# Nanobody mutations against a YlxR domain-containing protein

The target was a YlxR domain-containing protein from Actinomycetes.

Target sequence: MRTCVGCRNRGERHRLLRVVAAQLRQGQRTVVPDPAATQPGRGAWIHLSEQCVERAERRRAFLRALRIQGPVSTTPVREYVRALASVSTPTKTEWDTSDGHAMSSQR

Starting nanobody, numbered sequentially along the chain: QLQLVESGGGLVQAGGSMRLSCAASGSITNDYIGWHRQAPGKQRELVAAIILRSAWYDDSVKGRFTISRDNTKNTVYLQMNSLKVEDTAVYYCARSDPRRLGEEYWGQGTQVTVSS

Predicted complex (target, then binder):
């Protein structure tokens, strides 16, 4: 069990993404996914949701959890979460009932 | 099951360039793909990784290596420039499925040898 740095709720390891500090090609510090949890060093854990990523960014939780300083990019983590959403993007035949368009509730 | 096949390794002189390929048997458009390497007597280390349009690198290869992806060919590349003897290793590509955290698919590896 690990604690999400975004929402501070505990979650099972397979539902949380581990992230670590790394470099972009230009040398800028960045927070990057470690989905198999195999990279050495200090890590942080976060839910695969844009809400949790935004919350962690707003609270500077990545900096604190990873014990790093200064400005940091979190774009790779956002893109990892977005890649999950892109794979799950509904088609016309896969209506999601969460948007108030409940297909069967009209009668 | 997704299969990954690395190619492009071989012998190269220090200062030279080489491009590795990782061909996948299926779509990798939204996958997290990484290149790892393992030198003799060392632990395997992530060298570069890509998700969508984001790429990042280990400090030891900063400015010298470029990861890229061709989704029409289901192939990920690692362009290696300014090669050093320290880059000698077996290079592996790995795919992580965002829907199943903790699961990885690995290729069999390709040897890169940099001679001085």
């Amino acid at each position: 069990m690990r604690t999400c740095v975004g929402c501070r709720n505990r979650g099972e390891r397979h539902r949380l993404l581990r992230v670590v500090a790394a470099q972009l090609r230009q040398g800028q510090r960045t927070v990057v996914p470690d989905p198999a949890a195999t990279q050495p060093g200090r890590g942080a854990w976060i839910h695969l949701s844009e809400q949790c990523v935004e919350r962690a960014e707003r609270r500077r939780a990545f900096l604190r959890a990873l014990r790093i300083q200064g400005p940091v990019s979190t774009t790779p983590v956002r893109e990892y979460v977005r890649a999950l959403a892109s794979v799950s993007t509904p088609t016309k035949t896969e209506w999601d009932t969460s948007d108030g368009h409940a297909m069967s509730s009209q009668r | 099951q997704l299969q990954l096949v690395e190619s492009g390794g071989g012998l190269v002189q220090a200062g030279g360039s080489m491009r590795l390929s990782c061909a996948a048997s299926g779509s990798i458009t939204n996958d997290y793909i990484g290149w790892h390497r393992q030198a003799p007597g060392k632990q395997r280390e992530l060298v570069a990784a890509i998700i969508l349009r984001s790429a990042w690198y280990d400090d030891s290869v900063k400015g010298r290596f470029t990861i890229s992806r061709d989704n029409t060919k289901n192939t990920v590349y690692l362009q290696m420039n300014s090669l050093k003897v320290e880059d000698t290793a077996v290079y592996y590509c790995a795919r992580s499925d965002p829907r199943r955290l903790g699961e990885e698919y690995w290729g069999q590896g390709t040897q890169v040898t940099v001679s001085s």

All structures and outcomes below were computed predictions, and none was confirmed by experiment.

## The surface around target Tyr80

Round 1 made two mutations in the nanobody's CDR2, Ile51Leu and Tyr57Arg. Ile51 had rested on the target helix at Glu79, Tyr80 and Ala83, while Tyr57 touched target Arg25 and shared a backbone hydrogen bond with Gln23. Predicted affinity fell sharply, and the starting design remained the incumbent, the best so far. No reliable pose emerged. Leucine's different branching may have fitted poorly, or Arg25 may have repelled the new arginine.

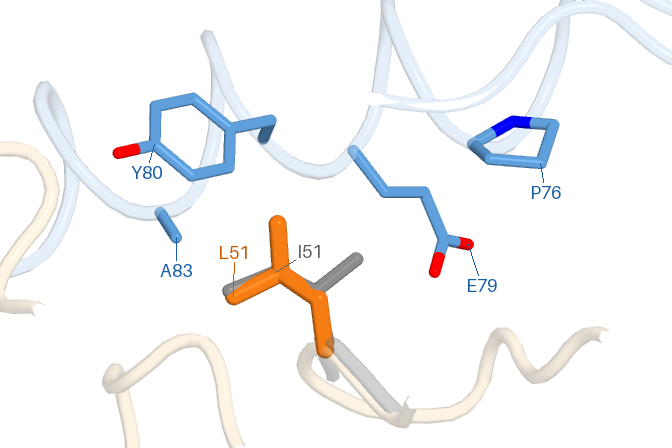
Ile51Leu is overlaid on the incumbent's pose near target Glu79, Tyr80 and Ala83, with the old side chain gray, the new one orange and the target blue. These views use one predicted model apiece and draw its polar contacts as dashes; a bond that most other predictions lack is treated as absent in the text.

Round 2 combined Tyr32Trp in CDR1 with Gly102Phe in CDR3. Tyr32 had touched target Pro33, Pro35 and Tyr80 and hydrogen-bonded to the Pro33 backbone, and Gly102 bonded backbone to backbone with Pro35. The variant was far less likely to bind, by the model, and could not be placed with confidence. Tryptophan may have been too large for the tyrosine's site, although neither mutation was tested alone.

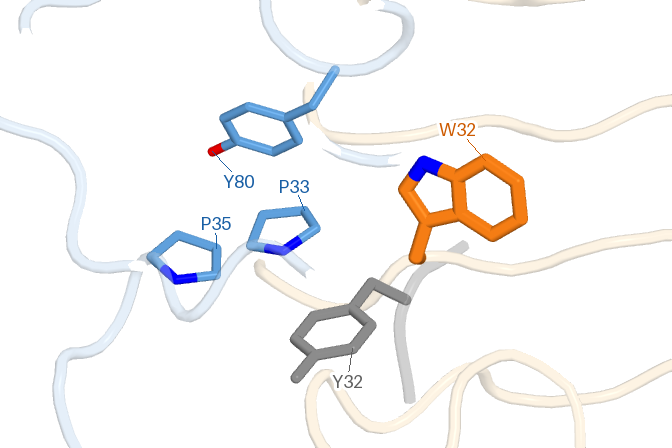
Tyr32Trp is shown beside target Pro33, Pro35 and Tyr80.

Round 3 tried Ile33Phe in CDR1 and Arg100Lys in CDR3, where neither original residue steadily touched the target. Predicted affinity barely moved, and the incumbent stayed. The replacements made no lasting contacts either, which probably explained the tolerance.

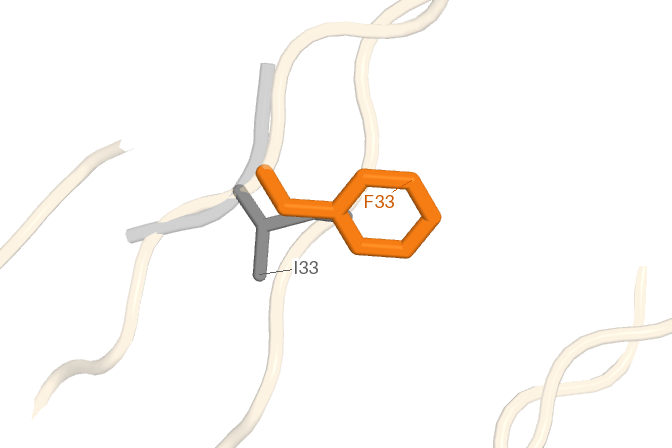
Ile33Phe is shown with no target residue near enough to draw.

In round 4, Pro98Gly and Arg99Tyr altered CDR3 along the target helix, where Pro98 had met Tyr80 and Leu84, and Arg99 had met Leu84 and Val87. The pair greatly underperformed the incumbent in silico and gave no dependable pose. Glycine may have loosened the loop and removed nonpolar packing, or a rigid ring may have substituted poorly for arginine's flexible chain.

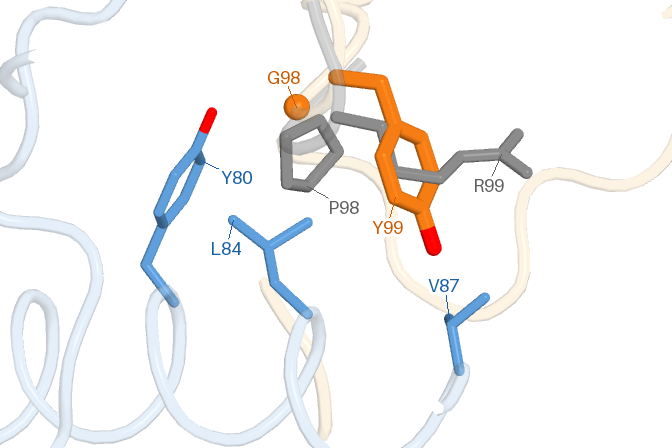
Pro98Gly and Arg99Tyr appear with target Tyr80, Leu84 and Val87.

Round 5 introduced Tyr32Asn and Pro98Leu, replacing two residues that both leaned on target Tyr80. The mutations were expected to reduce affinity severely, and the binding geometry became uncertain. Asparagine probably could not cover the surface that an aromatic ring had, while leucine may have been the wrong shape against the helix.

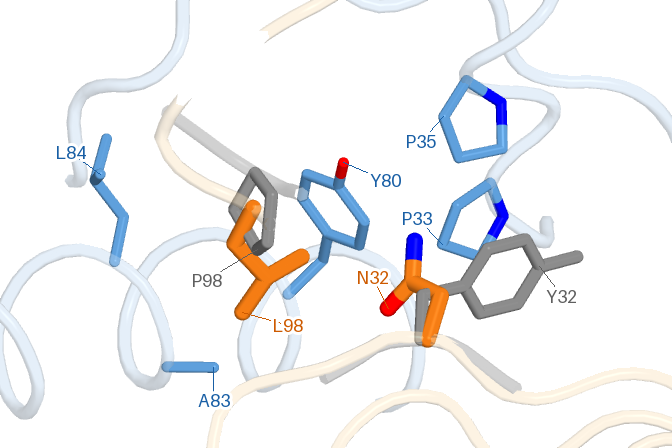
Tyr32Asn and Pro98Leu are overlaid on the incumbent's pose near target Pro33, Pro35, Tyr80 and Leu84.

## CDR2 and the hydrophobic patches

Round 6 paired Ser54Arg with Trp56Met. Ser54 had touched target Pro76 and hydrogen-bonded to Glu79, and Trp56 covered target Val32, Pro33 and Pro76. Predicted affinity dropped steeply, leaving no trustworthy pose. Arginine might have crowded a site suited to a small residue, or the nonpolar patch might have needed a flat ring.

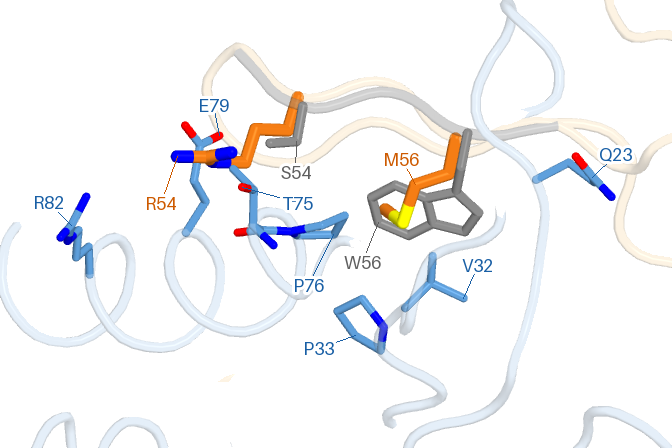
Ser54Arg and Trp56Met are overlaid on the incumbent's pose near target Val32, Pro33, Pro76 and Glu79.

Round 7 tested Arg53Asp with Arg99Tyr. The Arg53 backbone had bonded to target Glu79, while Arg99 lay along target Leu84 and Val87. By the model, this variant was much less likely to bind, and its placement was unreliable. Aspartate near Glu79 could have caused repulsion, but Arg99Tyr, shared with round 4, was also suspect.

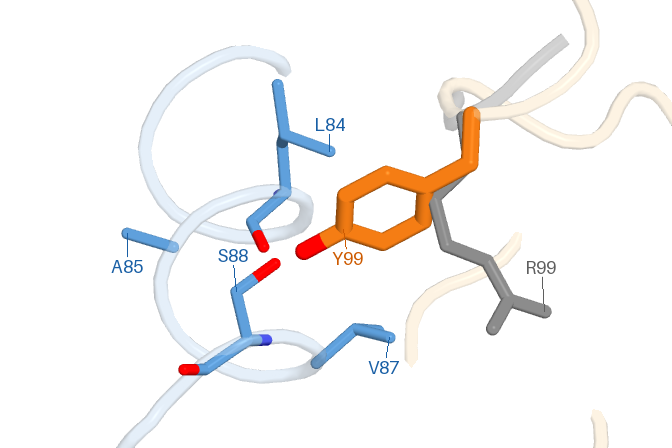
Arg99Tyr is overlaid on the incumbent's pose beside target Leu84, Val87 and Ser88.

Round 8 shrank two hydrophobic residues through Trp56Phe and Leu101Val. Trp56 had covered the patch around target Val32, and Leu101 of CDR3 sat among target His14, Arg15, Leu16, Leu17, Pro35, Leu48 and Tyr80. The variant roughly matched the incumbent in silico and was not kept. Phe56 still reached Val32 and Pro76, and Val101 retained Leu17, Pro35 and Leu48, suggesting that these nonpolar contacts were the essential ones.

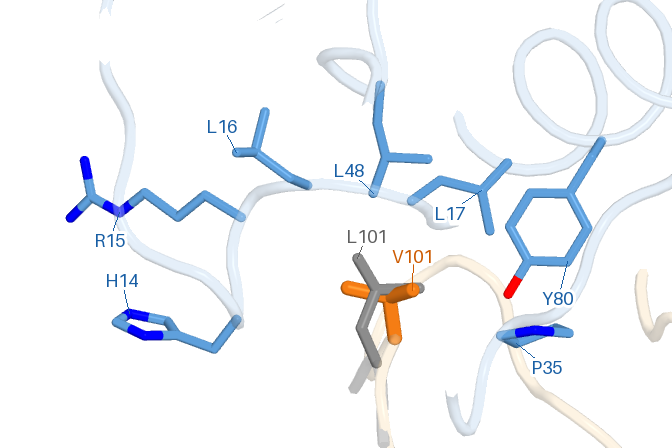
Leu101Val is shown among target His14, Arg15, Leu16, Leu17, Pro35, Leu48 and Tyr80.

In round 9, Tyr32Ile and Trp56Tyr replaced the two aromatic residues that touched target Pro33. A large fall in predicted affinity followed, with no credible pose. Every variant lacking Tyr32 had now fared badly, hinting that its side chain mattered, though each carried a second mutation. Here the hydroxyl of Tyr56 may also have suited its nonpolar patch poorly.

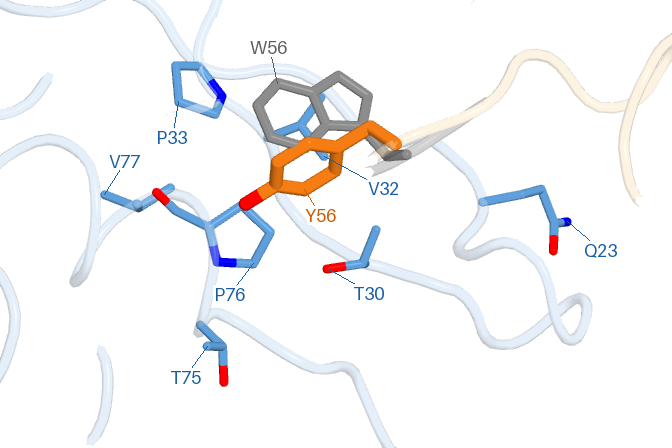
Trp56Tyr is overlaid on the incumbent's pose near target Val32, Pro33 and Pro76.

## CDR3 and the target's helices

Round 10 brought Asn30Met in CDR1 together with Pro98Val. Asn30 had touched only target Val87, and Pro98 lay against target Tyr80 and Leu84. Predicted affinity rose, and the variant became the incumbent. Both replacements kept those contacts and added target Ala83, with Met30 also reaching Ser86. Fuller coverage of the helix was the likely benefit, whichever mutation supplied it.

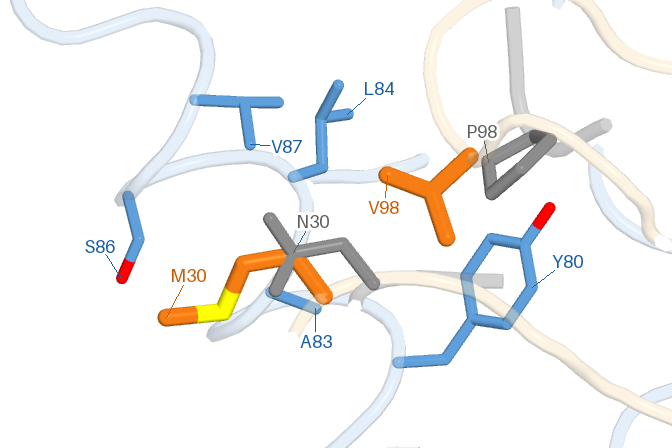
Asn30Met and Pro98Val appear with target Tyr80, Ala83, Leu84, Ser86 and Val87.

Round 11 combined Ile33Phe with Gly102Tyr. Ile33 had no steady partner, and Gly102 offered only its backbone bond to target Pro35. The variant outperformed the incumbent in silico, and both mutations were carried forward. Tyr102 kept that bond, hydrogen-bonded to the backbones of target Arg13 and Leu16, and nestled against Arg13, His14, Ala36, Ala37 and Trp45. Phe33 stayed out of contact, while Tyr32 lost its bond to target Pro33. Filling unused space beside position 102 was a plausible explanation, although Gly102Tyr was never tested alone.

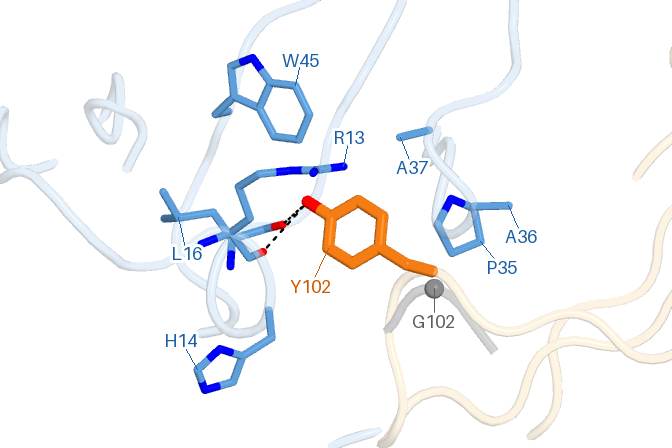
Gly102Tyr is shown with target Arg13, His14, Leu16, Pro35 and Trp45.

Round 12 tried Asp97Leu and Tyr102Ile. Asp97 had only grazed target Tyr80, whereas Tyr102 occupied the site around target Arg13 and His14. Predicted affinity was essentially unchanged, so the incumbent stood. Leu97 remained marginal, Ile102 kept just the His14 contact and the Pro35 bond, and Leu101 also reached His14. The tyrosine's side-chain hydrogen bonds therefore seemed dispensable, at least in this combination.

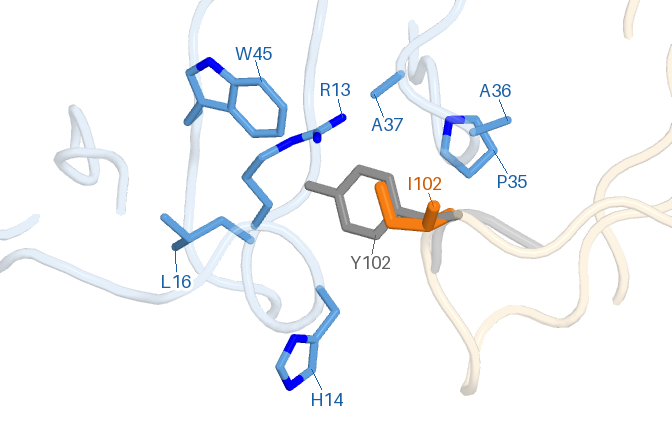
Tyr102Ile appears beside target Arg13, His14, Pro35 and Trp45.

Round 13 restored two starting residues through Val98Pro and Tyr102Gly. Val98 had touched target Tyr80, Ala83 and Leu84, and Tyr102 spanned the surface between target His14 and Ala37. The variant was far less likely to bind than the incumbent, by the model. Pro98 missed Ala83, Gly102 kept only its backbone bond, and some contacts elsewhere lapsed, including that of Met30 with target Ser86. Lost packing at one or both CDR3 positions probably accounted for the decline.

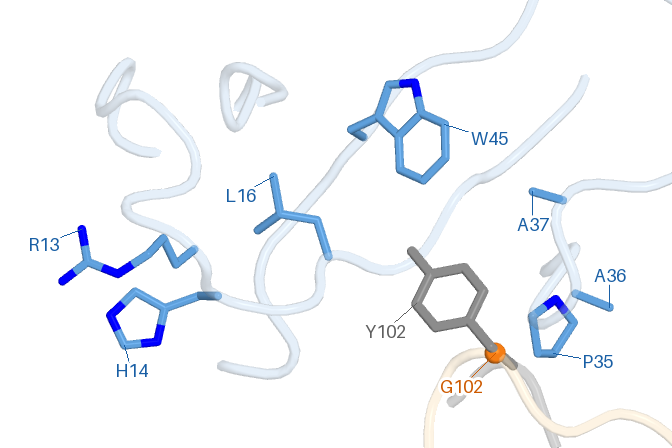
Tyr102Gly is shown near target Arg13, His14, Pro35 and Ala37.

Round 14 made Arg53His and Leu101Met. Arg53 had bonded through its backbone to target Glu79, and Leu101 filled the pocket around target Leu17 and Leu48. These mutations were expected to reduce affinity and were dropped. His53 preserved the bond, but Met101 lost target Pro35 and Tyr80. Methionine may have fitted less snugly than branched leucine or valine, or removing arginine's charge near Glu79 may have been costly.

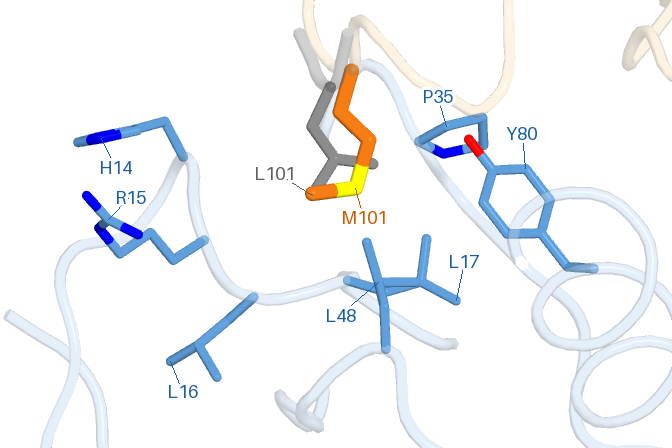
Leu101Met appears among target Leu17, Pro35, Leu48 and Tyr80.

In round 15 the mutations were Val98Thr and Glu104Asp. Val98 had sat on target Tyr80, Ala83 and Leu84, and Glu104 touched target Ala36. The variant underperformed heavily in silico and yielded no convincing pose. Threonine resembles valine in shape, but its hydroxyl may have been costly to bury, and the shorter aspartate may have fallen short of Ala36.

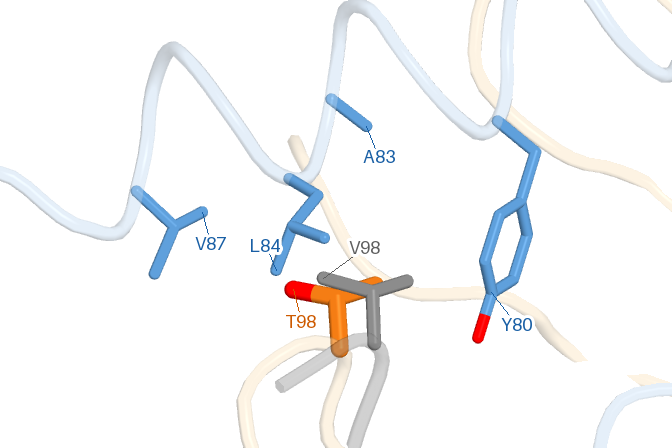
Val98Thr is shown with target Tyr80, Ala83, Leu84 and Val87.

## CDR2 beside target Glu79

Round 16 paired Met30Asn with Leu52Arg. Met30 had contacted target Ala83, Ser86 and Val87, and Leu52 rested on target Glu79 and Ala83. The pair was expected to enhance affinity and became the incumbent. Asn30 still touched Ala83 and Val87, while Arg52 kept leucine's contacts, reached target Arg82 and formed a salt bridge with Glu79. Arg53 and Ser54 lost their hydrogen bonds to that glutamate. The charge pairing may have outweighed those losses, though a contribution from Asn30 could not be excluded.

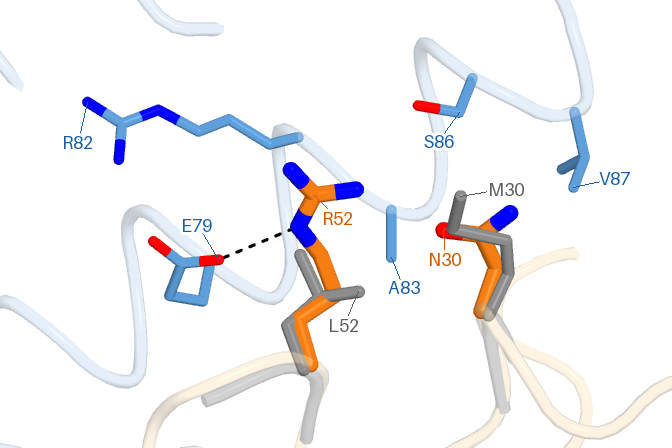
Met30Asn and Leu52Arg appear with target Glu79, Arg82, Ala83, Ser86 and Val87.

Round 17 introduced Ile51Phe and Arg52His. Ile51 had fitted against target Pro76, Glu79, Tyr80 and Ala83, next to the salt bridge from Arg52. Predicted affinity fell, and the incumbent held. Phe51 touched only Glu79 and Tyr80, His52 made just a hydrogen bond to Glu79, and Trp56 lost target Pro76. The bulky ring may have shifted the loop, and largely neutral histidine probably attracted the glutamate less.

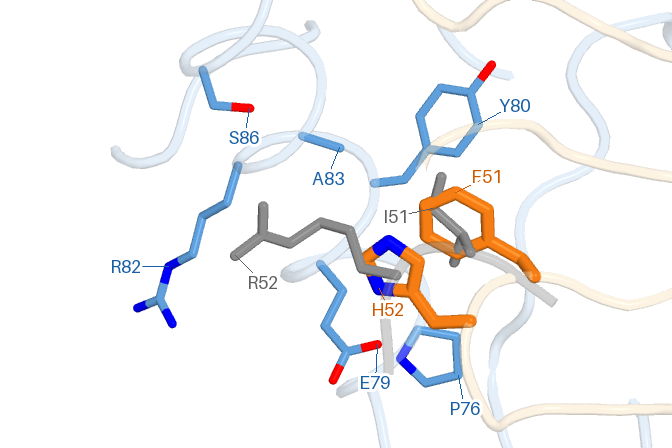
Ile51Phe and Arg52His are shown beside target Pro76, Glu79, Tyr80 and Ala83.

Round 18 tested Asn30Lys and Arg52Leu. Asn30 had touched target Ala83 and Val87, and Arg52 paired with target Glu79. By the model, the variant was less likely to bind. Lys30 hydrogen-bonded to target Ser86, and Arg53 and Ser54 regained their bonds to Glu79, but the salt bridge disappeared. This fitted a preference for positive charge at position 52, although Lys30 could have carried its own cost.

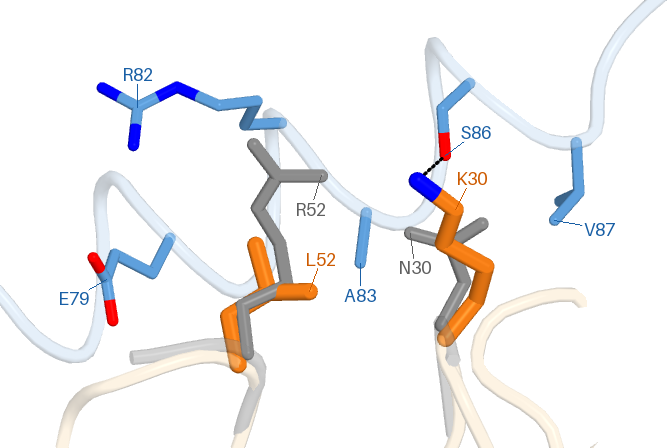
Asn30Lys and Arg52Leu appear near target Glu79, Ala83, Ser86 and Val87.

## The whole interface

The best design came from round 16 and carried Ile33Phe, Leu52Arg, Pro98Val and Gly102Tyr. It far outperformed the starting nanobody in silico, with a confidently predicted interface.

Final sequence: QLQLVESGGGLVQAGGSMRLSCAASGSITNDYFGWHRQAPGKQRELVAAIIRRSAWYDDSVKGRFTISRDNTKNTVYLQMNSLKVEDTAVYYCARSDVRRLYEEYWGQGTQVTVSS

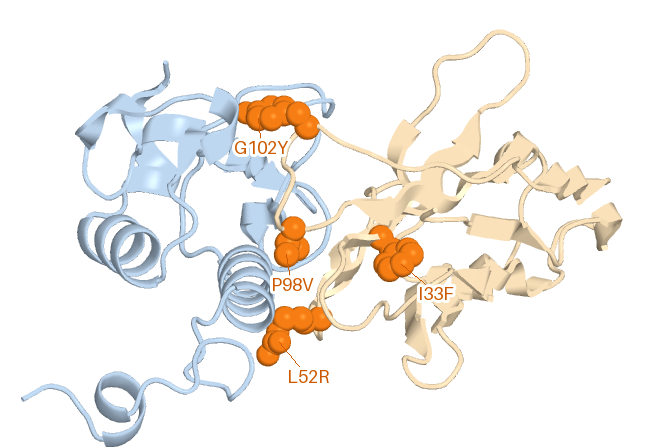
The final complex is shown with the target pale blue, the nanobody pale orange and the side chains that differ from the start as orange spheres.

Because mutations came in pairs, preferences at single positions remained inferences. Along the target helix, the predictions favored compact, branched hydrophobic residues at nanobody positions 51 and 98, against Tyr80 and Ala83, and arginine at 52, opposite Glu79. They also favored tyrosine at 32 beside target Pro35, tryptophan or phenylalanine at 56 over target Val32 and Pro76, and leucine or valine at 101 near target Leu17 and Leu48. Position 102 did best with a substantial side chain, tyrosine or isoleucine, that reached target His14 while keeping the backbone bond to Pro35.

The predictions disfavored variants that replaced Tyr32 or Ile51, put glycine, leucine or threonine at 98, or carried aspartate at 53, tyrosine at 99 or methionine at 101. Arginine at 54 or 57 also appeared only in poor variants, so added positive charge seemed useful only where it could pair comfortably with the target's Glu79.